# A nanobody against a Clostridium PqqD family chaperone

The target is a lasso peptide biosynthesis PqqD family chaperone from Clostridium: MVSKLISLDSIVSQKEDVDVTELNKEKIMMDLDKGKYFMLNETGSAIWDTINEPKSVSEIIESIIKEYDIDRETCESTVLEYLEKLRHEEIVFIN

The starting binder is a nanobody: QVQLQESGGGLVQAGGSLRLSCAASERSLSNYVFGWFRQGPGKEREFAAAILWLTDRTYYADSVKGRFTISRDNDKNTVYLQMNSLKPDDTAVYYCAAQRLNGTSSVVDPGEYDYWGQGTQVTVSS

Co-folded model of the target and the binder:
């Protein structure tokens, strides 16, 4: 029942064997183990791309702020919300 | 709303080939995932193959991988299933199905597909 809340110190990693197709600034991803697909909008695609290796949530946020014109408060809430969705779908893992 | 009509079924000897077609009655198919499902005598409907129209990405059940190829023709709004090296166990009614590409879903779960064709019989004689 209980999942740990994602915090700024949480370490995020990508699931292996996710098939990724780029479409403009979005992604269509398929979990080949489960035969499930996931659509990422531009925001989710950017977040996914920052996790090329395990990173803390704070590192992900810093990367997004450096690349995009977004205030920190909005970025933090957006990143945390998106990471919860990706964890729920089991395509990222929180350590 | 998508209407689907399969064709190309029939009787074939083991080791033979058939190509199934699924014509879709929709102006644009880019927002759809198409699947082929099959139901053999006394069996549950099972997944065979799927294609994401927009990206041309495909997924196959292990039982047909390497023998079946799903494809699409953008100009004809048609999905195909090329079936090679057919076996008696491939005997089934084959159904074309479609679901709108949306957020998160499964390509293998028939419950995720909202639109279904009437089916076409494939019989593989030994």
């Amino acid at each position: 029942m209980v999942s740990k809340l994602i915090s700024l110190d949480s370490i995020v990693s990508q699931k292996e064997d996710v098939d990724v197709t780029e479409l403009n600034k979005e992604k269509i991803m398929m979990d080949l183990d489960k035969g499930k697909y996931f659509m990422l909008n531009e925001t989710g695609s950017a977040i996914w791309d920052t996790i090329n290796e395990p990173k803390s949530v704070s590192e992900i946020i810093e990367s997004i702020i450096k690349e995009y014109d977004i205030d920190r408060e909005t970025c933090e809430s957006t990143v945390l919300e998106y990471l919860e969705k990706l964890r729920h779908e089991e395509i990222v893992f929180i350590n | 709303q998508v209407q689907l009509q399969e064709s190309g079924g029939g009787l074939v000897q083991a080791g033979g080939s058939l190509r199934l077609s699924c014509a879709a009655s929709e102006r644009s198919l880019s927002n759809y995932v198409f699947g082929w499902f099959r139901q053999g005598p006394g069996k549950e409907r099972e997944f065979a193959a799927a294609i994401l129209w927009l990206t041309d990405r495909t997924y196959y059940a292990d039982s047909v991988k390497g023998r079946f190829t799903i494809s699409r023709d953008n100009d004809k709004n048609t999905v195909y299933l090329q079936m090679n090296s057919l076996k008696p166990d491939d005997t089934a009614v084959y159904y074309c199905a479609a679901q709108r590409l949306n957020g998160t879903s499964s390509v293998v779960d028939p419950g995720e597909y909202d639109y279904w064709g009437q089916g076409t019989q494939v019989t593989v004689s030994s």

The site lies mostly on the target's strands, from Asp19 to Met39, and takes in the Leu32 to Lys34 loop and Glu89 on a helix. The nanobody's CDR3 loop runs alongside target Gly35 to Met39, making backbone hydrogen bonds, while CDR2 reaches across Asp19, Thr21, Leu23, Ile28, Met30 and Leu32. Both chains are numbered sequentially, so the nanobody positions follow no antibody scheme.

All structures and effects described here are a model's predictions, not verified by experiment. Each mutant is made from, and compared with, the best design so far, which we call the template.

## CDR3 and CDR2 around target Tyr37

The first mutant, Arg100Ala, ranks about the same as the starting design. The binder's Arg100 hydrogen-bonds to target Tyr37 through its backbone, whereas alanine only grazes that residue. Neither this bond nor the long, charged side chain seems to add much. The template keeps arginine.

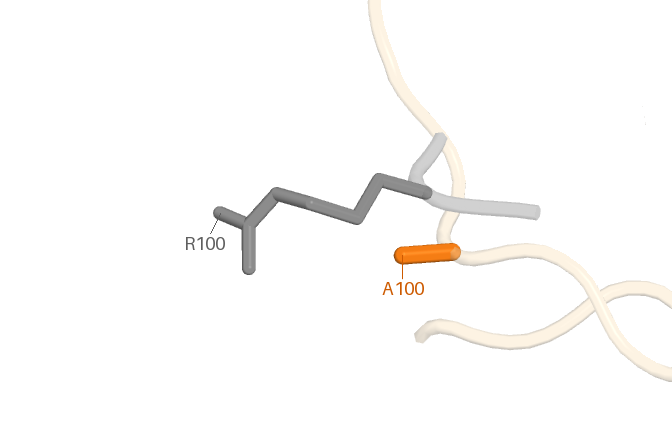
Arg100Ala, with no target residue near enough to draw; in the close-ups, old side chains are gray, new ones orange and target residues blue. In every panel, a dashed line is a polar contact in that particular model; some don't hold up in repeat predictions, and the text doesn't count them.

Combining Leu52Thr, Arg57Tyr, Tyr59Arg and Gly103Leu gives a far poorer predicted binder. In the template, Leu52 lies at the fringe of target Ile28 and Met30, Arg57 forms a salt bridge with Asp19, Tyr59 rests against Met30, Leu32 and Gly35, and Gly103 pairs its backbone with Met39. The mutant cannot be placed reliably on the target, and the loss cannot be assigned to any one change.

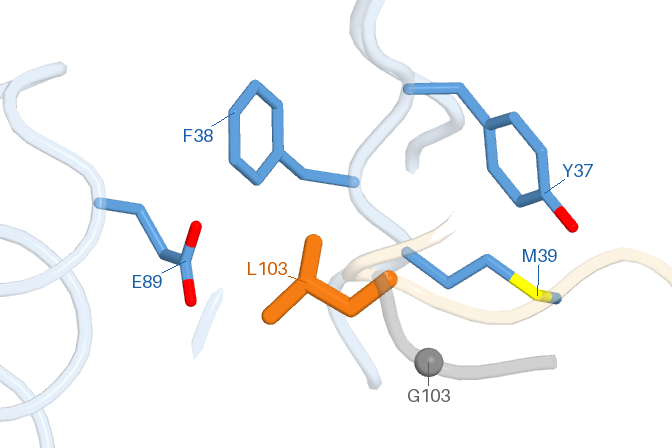
Gly103Leu, overlaid on the earlier design's pose, with target Tyr37, Phe38, Met39 and Glu89.

Ser105Leu also ranks far worse. The binder's Ser105 sits against target Tyr37, and their backbones share a hydrogen bond. With leucine, the model finds no convincing arrangement of the complex. Paired backbones lie close together, so there is plausibly no room for a bulky side chain here.

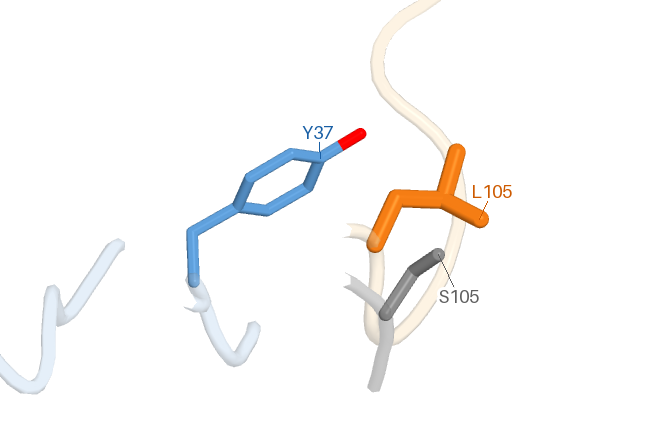
Ser105Leu beside target Tyr37.

A mutant carrying Leu54Val, Arg57Asn, Arg100Ile and Leu101Phe ranks worse. It shortens the side chain touching target Leu23, removes the charge facing Asp19, replaces the arginine near Tyr37 and puts a large ring where leucine fits against Tyr37 and Met39. Its position on the target is uncertain, so the individual effects are unknown. The starting design remains the template.

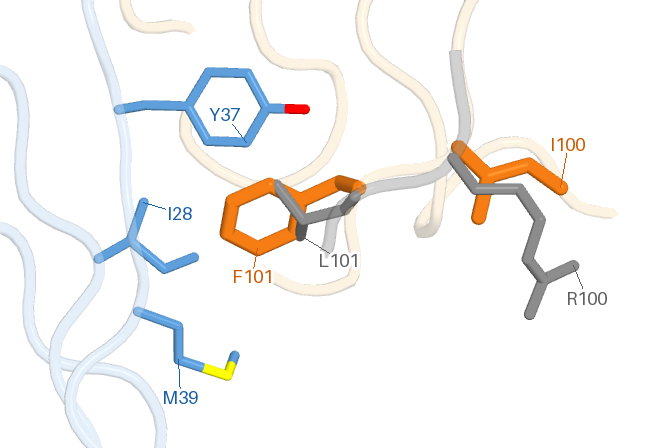
Leu101Phe and Arg100Ile, with target Ile28, Tyr37 and Met39.

## CDR3 along target Gly35 to Met39

Gly103Glu is a better predicted binder. Glutamate keeps glycine's backbone hydrogen bond with target Met39 and adds a salt bridge to target Lys85. Elsewhere in the binder, Thr104 gains a hydrogen bond to the backbone of Tyr37, and Tyr59 loses its packing against Met30. The likeliest source of the gain is the new charge pair, which extends the interface without disturbing the backbone pairing. This mutant becomes the template.

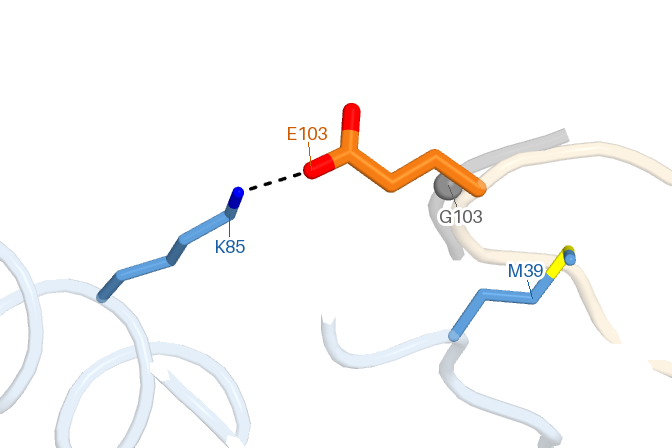
Gly103Glu with target Met39 and Lys85.

Ser105Gly leaves the ranking essentially unchanged, and the template keeps serine. Glycine gives up the packing against target Tyr37 but retains the backbone hydrogen bond. Together with the leucine result, this suggests that position 105 contributes mainly its backbone and needs a side chain small enough to let that approach.

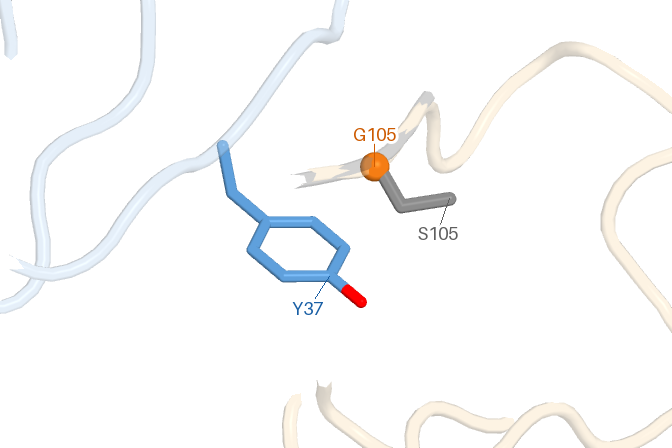
Ser105Gly next to target Tyr37.

Ser106Asp ranks worse. The binder's serine only brushes target Gly35 and Lys36, while aspartate packs against Lys36. An acid beside a lysine looks attractive, but no salt bridge appears. Meanwhile binder Tyr59 regains contact with Met30 and loses its hydrogen bond to the backbone of Leu32, which may be where the cost lies.

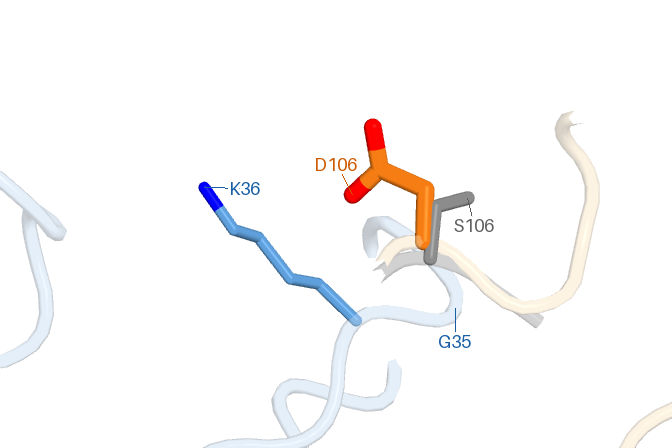
Ser106Asp with target Gly35 and Lys36.

Leu101Ile is a poorer predicted binder too. Both side chains pack against target Tyr37 and Met39, so the contacts alone do not explain the difference. Isoleucine branches closer to the backbone than leucine does, and may suit this greasy patch or the loop's shape less well.

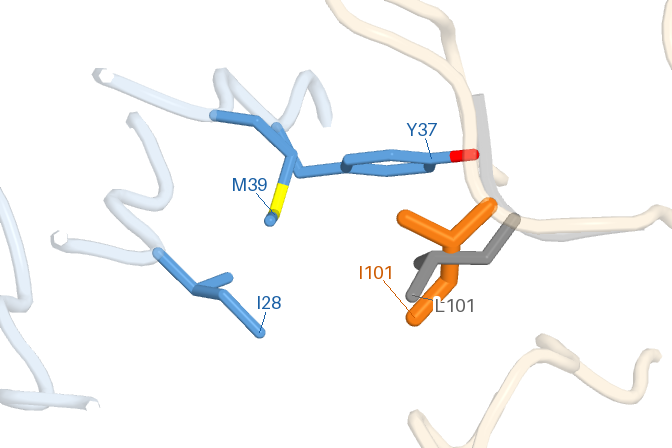
Leu101Ile among target Ile28, Tyr37 and Met39.

Thr104Ser ranks better and becomes the template. Serine still lies against target Phe38, but lacks threonine's hydrogen bond to the backbone of Tyr37. Dropping a methyl group might ease the fit, though nothing in the contacts accounts for the gain.

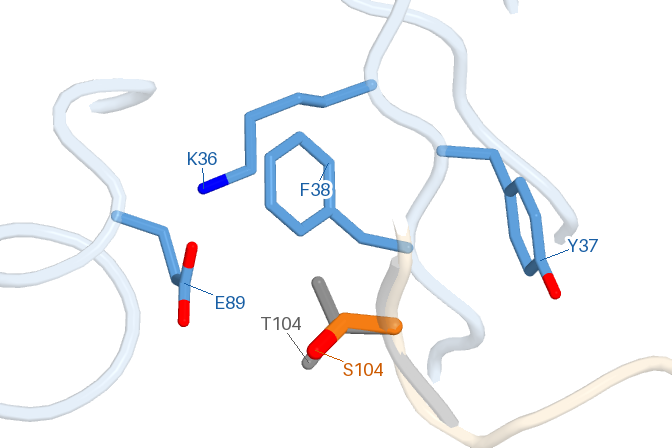
Thr104Ser with target Lys36, Tyr37, Phe38 and Glu89.

## CDR2, from target Asp19 to the Leu32 loop

Arg57Ser ranks level with the template and is not adopted. The binder trades its salt bridge with target Asp19 for a hydrogen bond to Thr21. Salt bridges at the edge of an interface compete with water and tie down a flexible side chain, which may be why a small polar residue does as well.

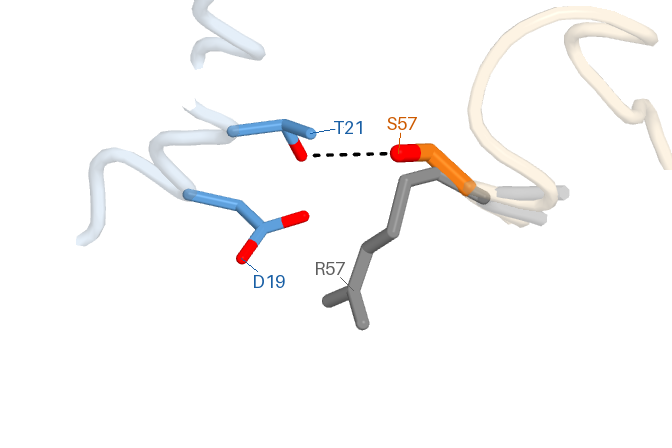
Arg57Ser with target Asp19 and Thr21.

Tyr59Ser is a far poorer predicted binder. Tyrosine packs against target Leu32 and Gly35 and hydrogen-bonds to the backbone of Leu32. Serine loses all of this and only skims Met30, and new packing between binder Leu52 and Met30 does not compensate. A hydroxyl apparently needs the ring's length to reach this loop.

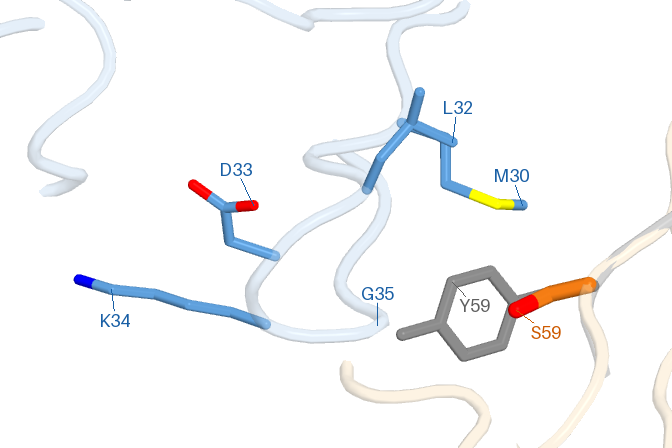
Tyr59Ser with target Met30 and the Leu32 to Gly35 stretch.

## CDR3 near target Lys85, Lys36 and Tyr37

Glu103Gly, which restores the original residue, ranks worse. The backbone hydrogen bond with target Met39 survives, but the salt bridge to Lys85 disappears. With Ser104 now next door, glutamate still outperforms glycine, supporting the idea that the charge pair helps.

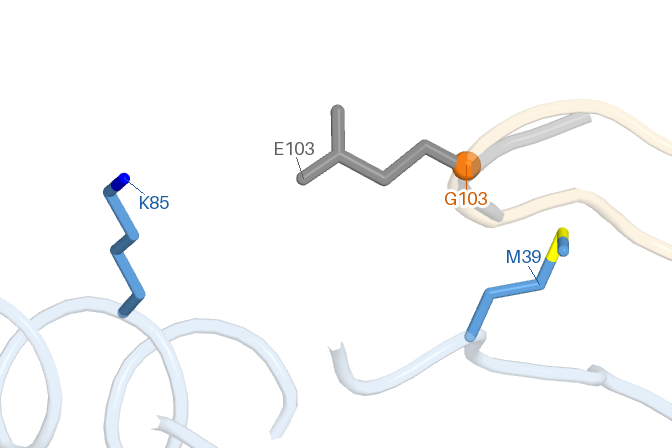
Glu103Gly with target Met39 and Lys85.

Ser106Asp, this time on the template containing Ser104, again ranks worse. Aspartate once more moves into contact with target Lys36, and binder Tyr59 once more loses its hydrogen bond to the backbone of Leu32. The repeat suggests that a change in CDR3 can unsettle a CDR2 contact on the same target loop.

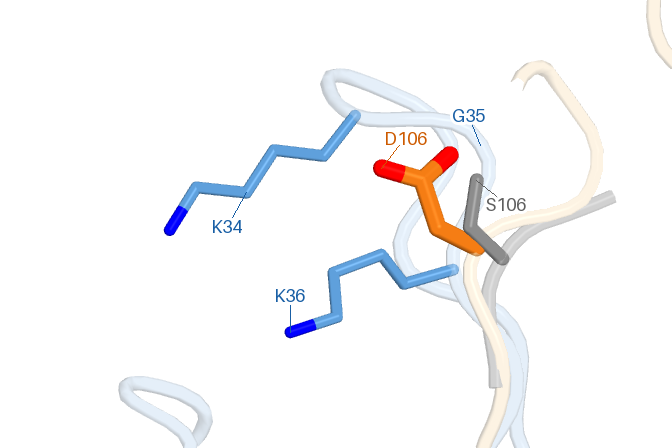
Ser106Asp with target Lys34, Gly35 and Lys36.

Asn102Glu makes no real difference to the ranking, so asparagine stays. Either residue hydrogen-bonds to target Tyr37 through its own backbone. The side chain appears to have little to do, which would explain why an added charge is tolerated.

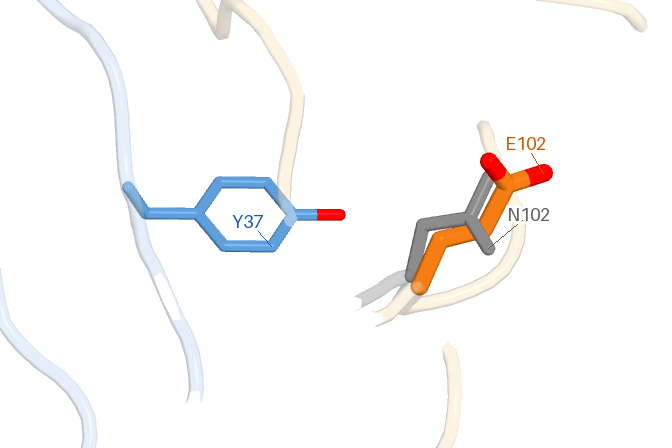
Asn102Glu near target Tyr37.

## CDR2 and CDR3 across the target's strands

Tyr59Leu is a poorer predicted binder, although the drop is smaller than with serine. Leucine keeps the packing against target Leu32 but loses the Gly35 contact and the hydrogen bond, while binder Leu52 again settles against Met30. Hydrophobic bulk seems to do part of tyrosine's job, with the flat ring and polar tip supplying the rest.

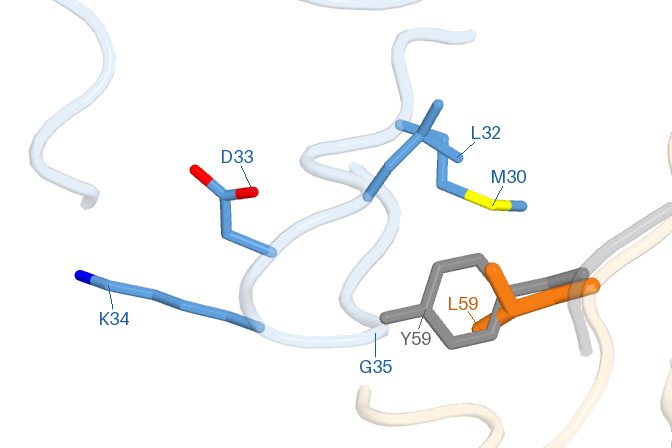
Tyr59Leu with target Met30 and the Leu32 to Gly35 stretch.

Together, Tyr59Arg, Arg100Glu, Ser104Asn and Ser105Asn rank far worse. The mutant has no dependable placement on the target. Arg100 had only a glancing contact with target Tyr37, but the other changes replace the ring on Leu32 and Gly35 and enlarge the serines against Phe38 and Tyr37. The earlier single changes make positions 59 and 105 reasonable suspects, without singling out either.

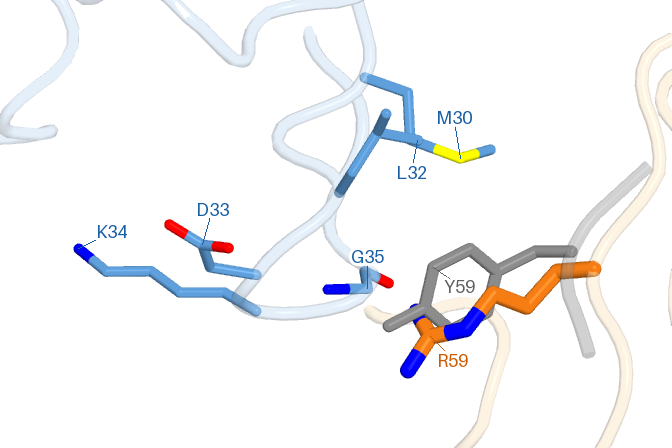
Tyr59Arg with target Met30, Leu32, Asp33, Lys34 and Gly35.

The combination of Leu52Ile, Leu54Ile, Arg57Ser and Asn102Arg is a better predicted binder and becomes the template. Where Leu52 was barely in reach of target Ile28 and Met30, Ile52 packs against Met30 and Tyr37. Ile54 keeps the contact with Leu23, Ser57 replaces the Asp19 salt bridge with a hydrogen bond to the same residue, and Arg102 keeps its backbone bond to Tyr37. Closer hydrophobic packing at position 52 is an appealing explanation, especially as Arg57Ser was neutral alone, but no mutant isolates it.

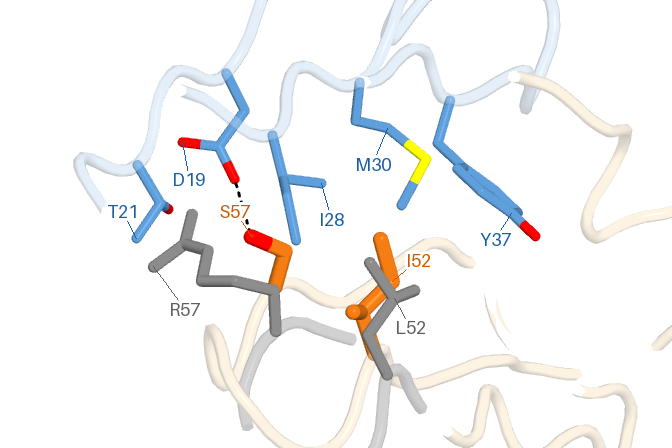
Arg57Ser and Leu52Ile, with target Asp19, Thr21, Ile28, Met30 and Tyr37.

## CDR3 at target Phe38, and the neighbouring loops

Ser104Thr ranks about the same as the template, which keeps serine. Threonine maintains the packing against target Phe38 and restores the hydrogen bond to the backbone of Tyr37. Serine's earlier advantage therefore seems to depend on the surrounding sequence, and either small residue can serve.

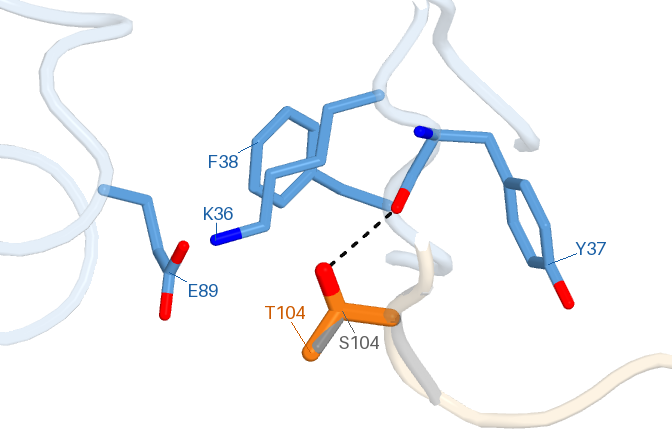
Ser104Thr with target Lys36, Tyr37, Phe38 and Glu89.

A mutant with Val33Ala, Thr58Asp, Ser104Asp and Ser105Asn is a far poorer predicted binder. The nanobody shifts on the target. Ala33 in CDR1 still touches target Tyr37, as valine did, but Asp58 loses threonine's faint contact with Leu32 and Asp104 no longer holds Phe38. Asn105 leaves Tyr37, and its backbone hydrogen-bonds to target Asn41 instead. CDR3's pairing with the strand is evidently disrupted, though we cannot tell which change causes it.

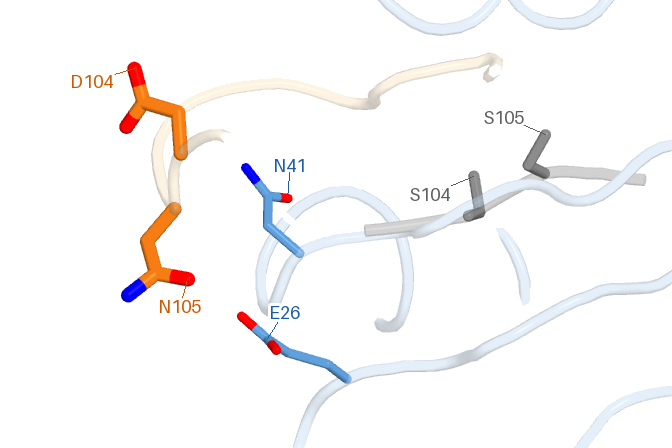
Ser105Asn and Ser104Asp, with the old binder overlaid on the new pose, near target Glu26 and Asn41.

## The whole interface

The best design carries Leu52Ile, Leu54Ile, Arg57Ser, Asn102Arg, Gly103Glu and Thr104Ser. It ranks far better than the start, and its interface is predicted with confidence.

Its sequence is: QVQLQESGGGLVQAGGSLRLSCAASERSLSNYVFGWFRQGPGKEREFAAAIIWITDSTYYADSVKGRFTISRDNDKNTVYLQMNSLKPDDTAVYYCAAQRLRESSSVVDPGEYDYWGQGTQVTVSS

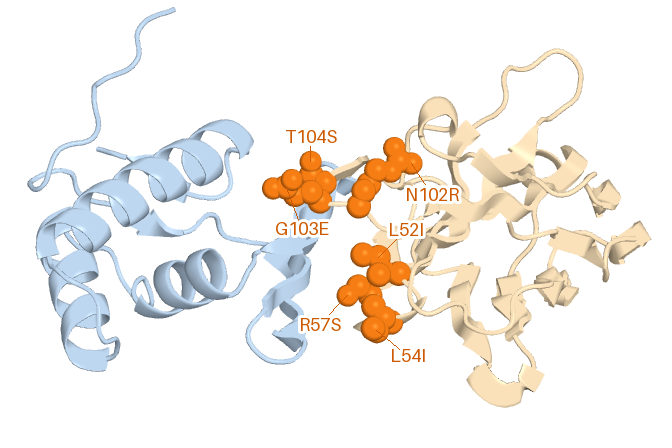
The final complex, with the target in pale blue, the binder in pale orange and side chains that differ from the start as orange spheres.

The predictions favor a binder built around target Tyr37. Binder Glu103, Ser105 and Val107 pair their backbones with target Met39, Tyr37 and Gly35. Hydrophobic side chains at binder positions 33, 52, 101 and 107 surround Tyr37, while Gln99 and the backbone of residue 102 hydrogen-bond to it. Leucine is preferred to isoleucine at 101, serine or threonine suits 104, and serine or glycine suits 105. Glutamate beats glycine at 103, probably by reaching target Lys85, although that salt bridge is not among the final model's contacts.

In CDR2, the predictions favor tyrosine at 59, which in the final model covers target Met30, Leu32 and Gly35 and hydrogen-bonds to the backbone of Asp33. Binder Ile54 and Thr55 cover target Leu23, Thr21 and Ile28. Positions 57, 100 and 102 look more forgiving. The changes to avoid are bulk at 105, aspartate at 106 and giving up the tyrosine at 59.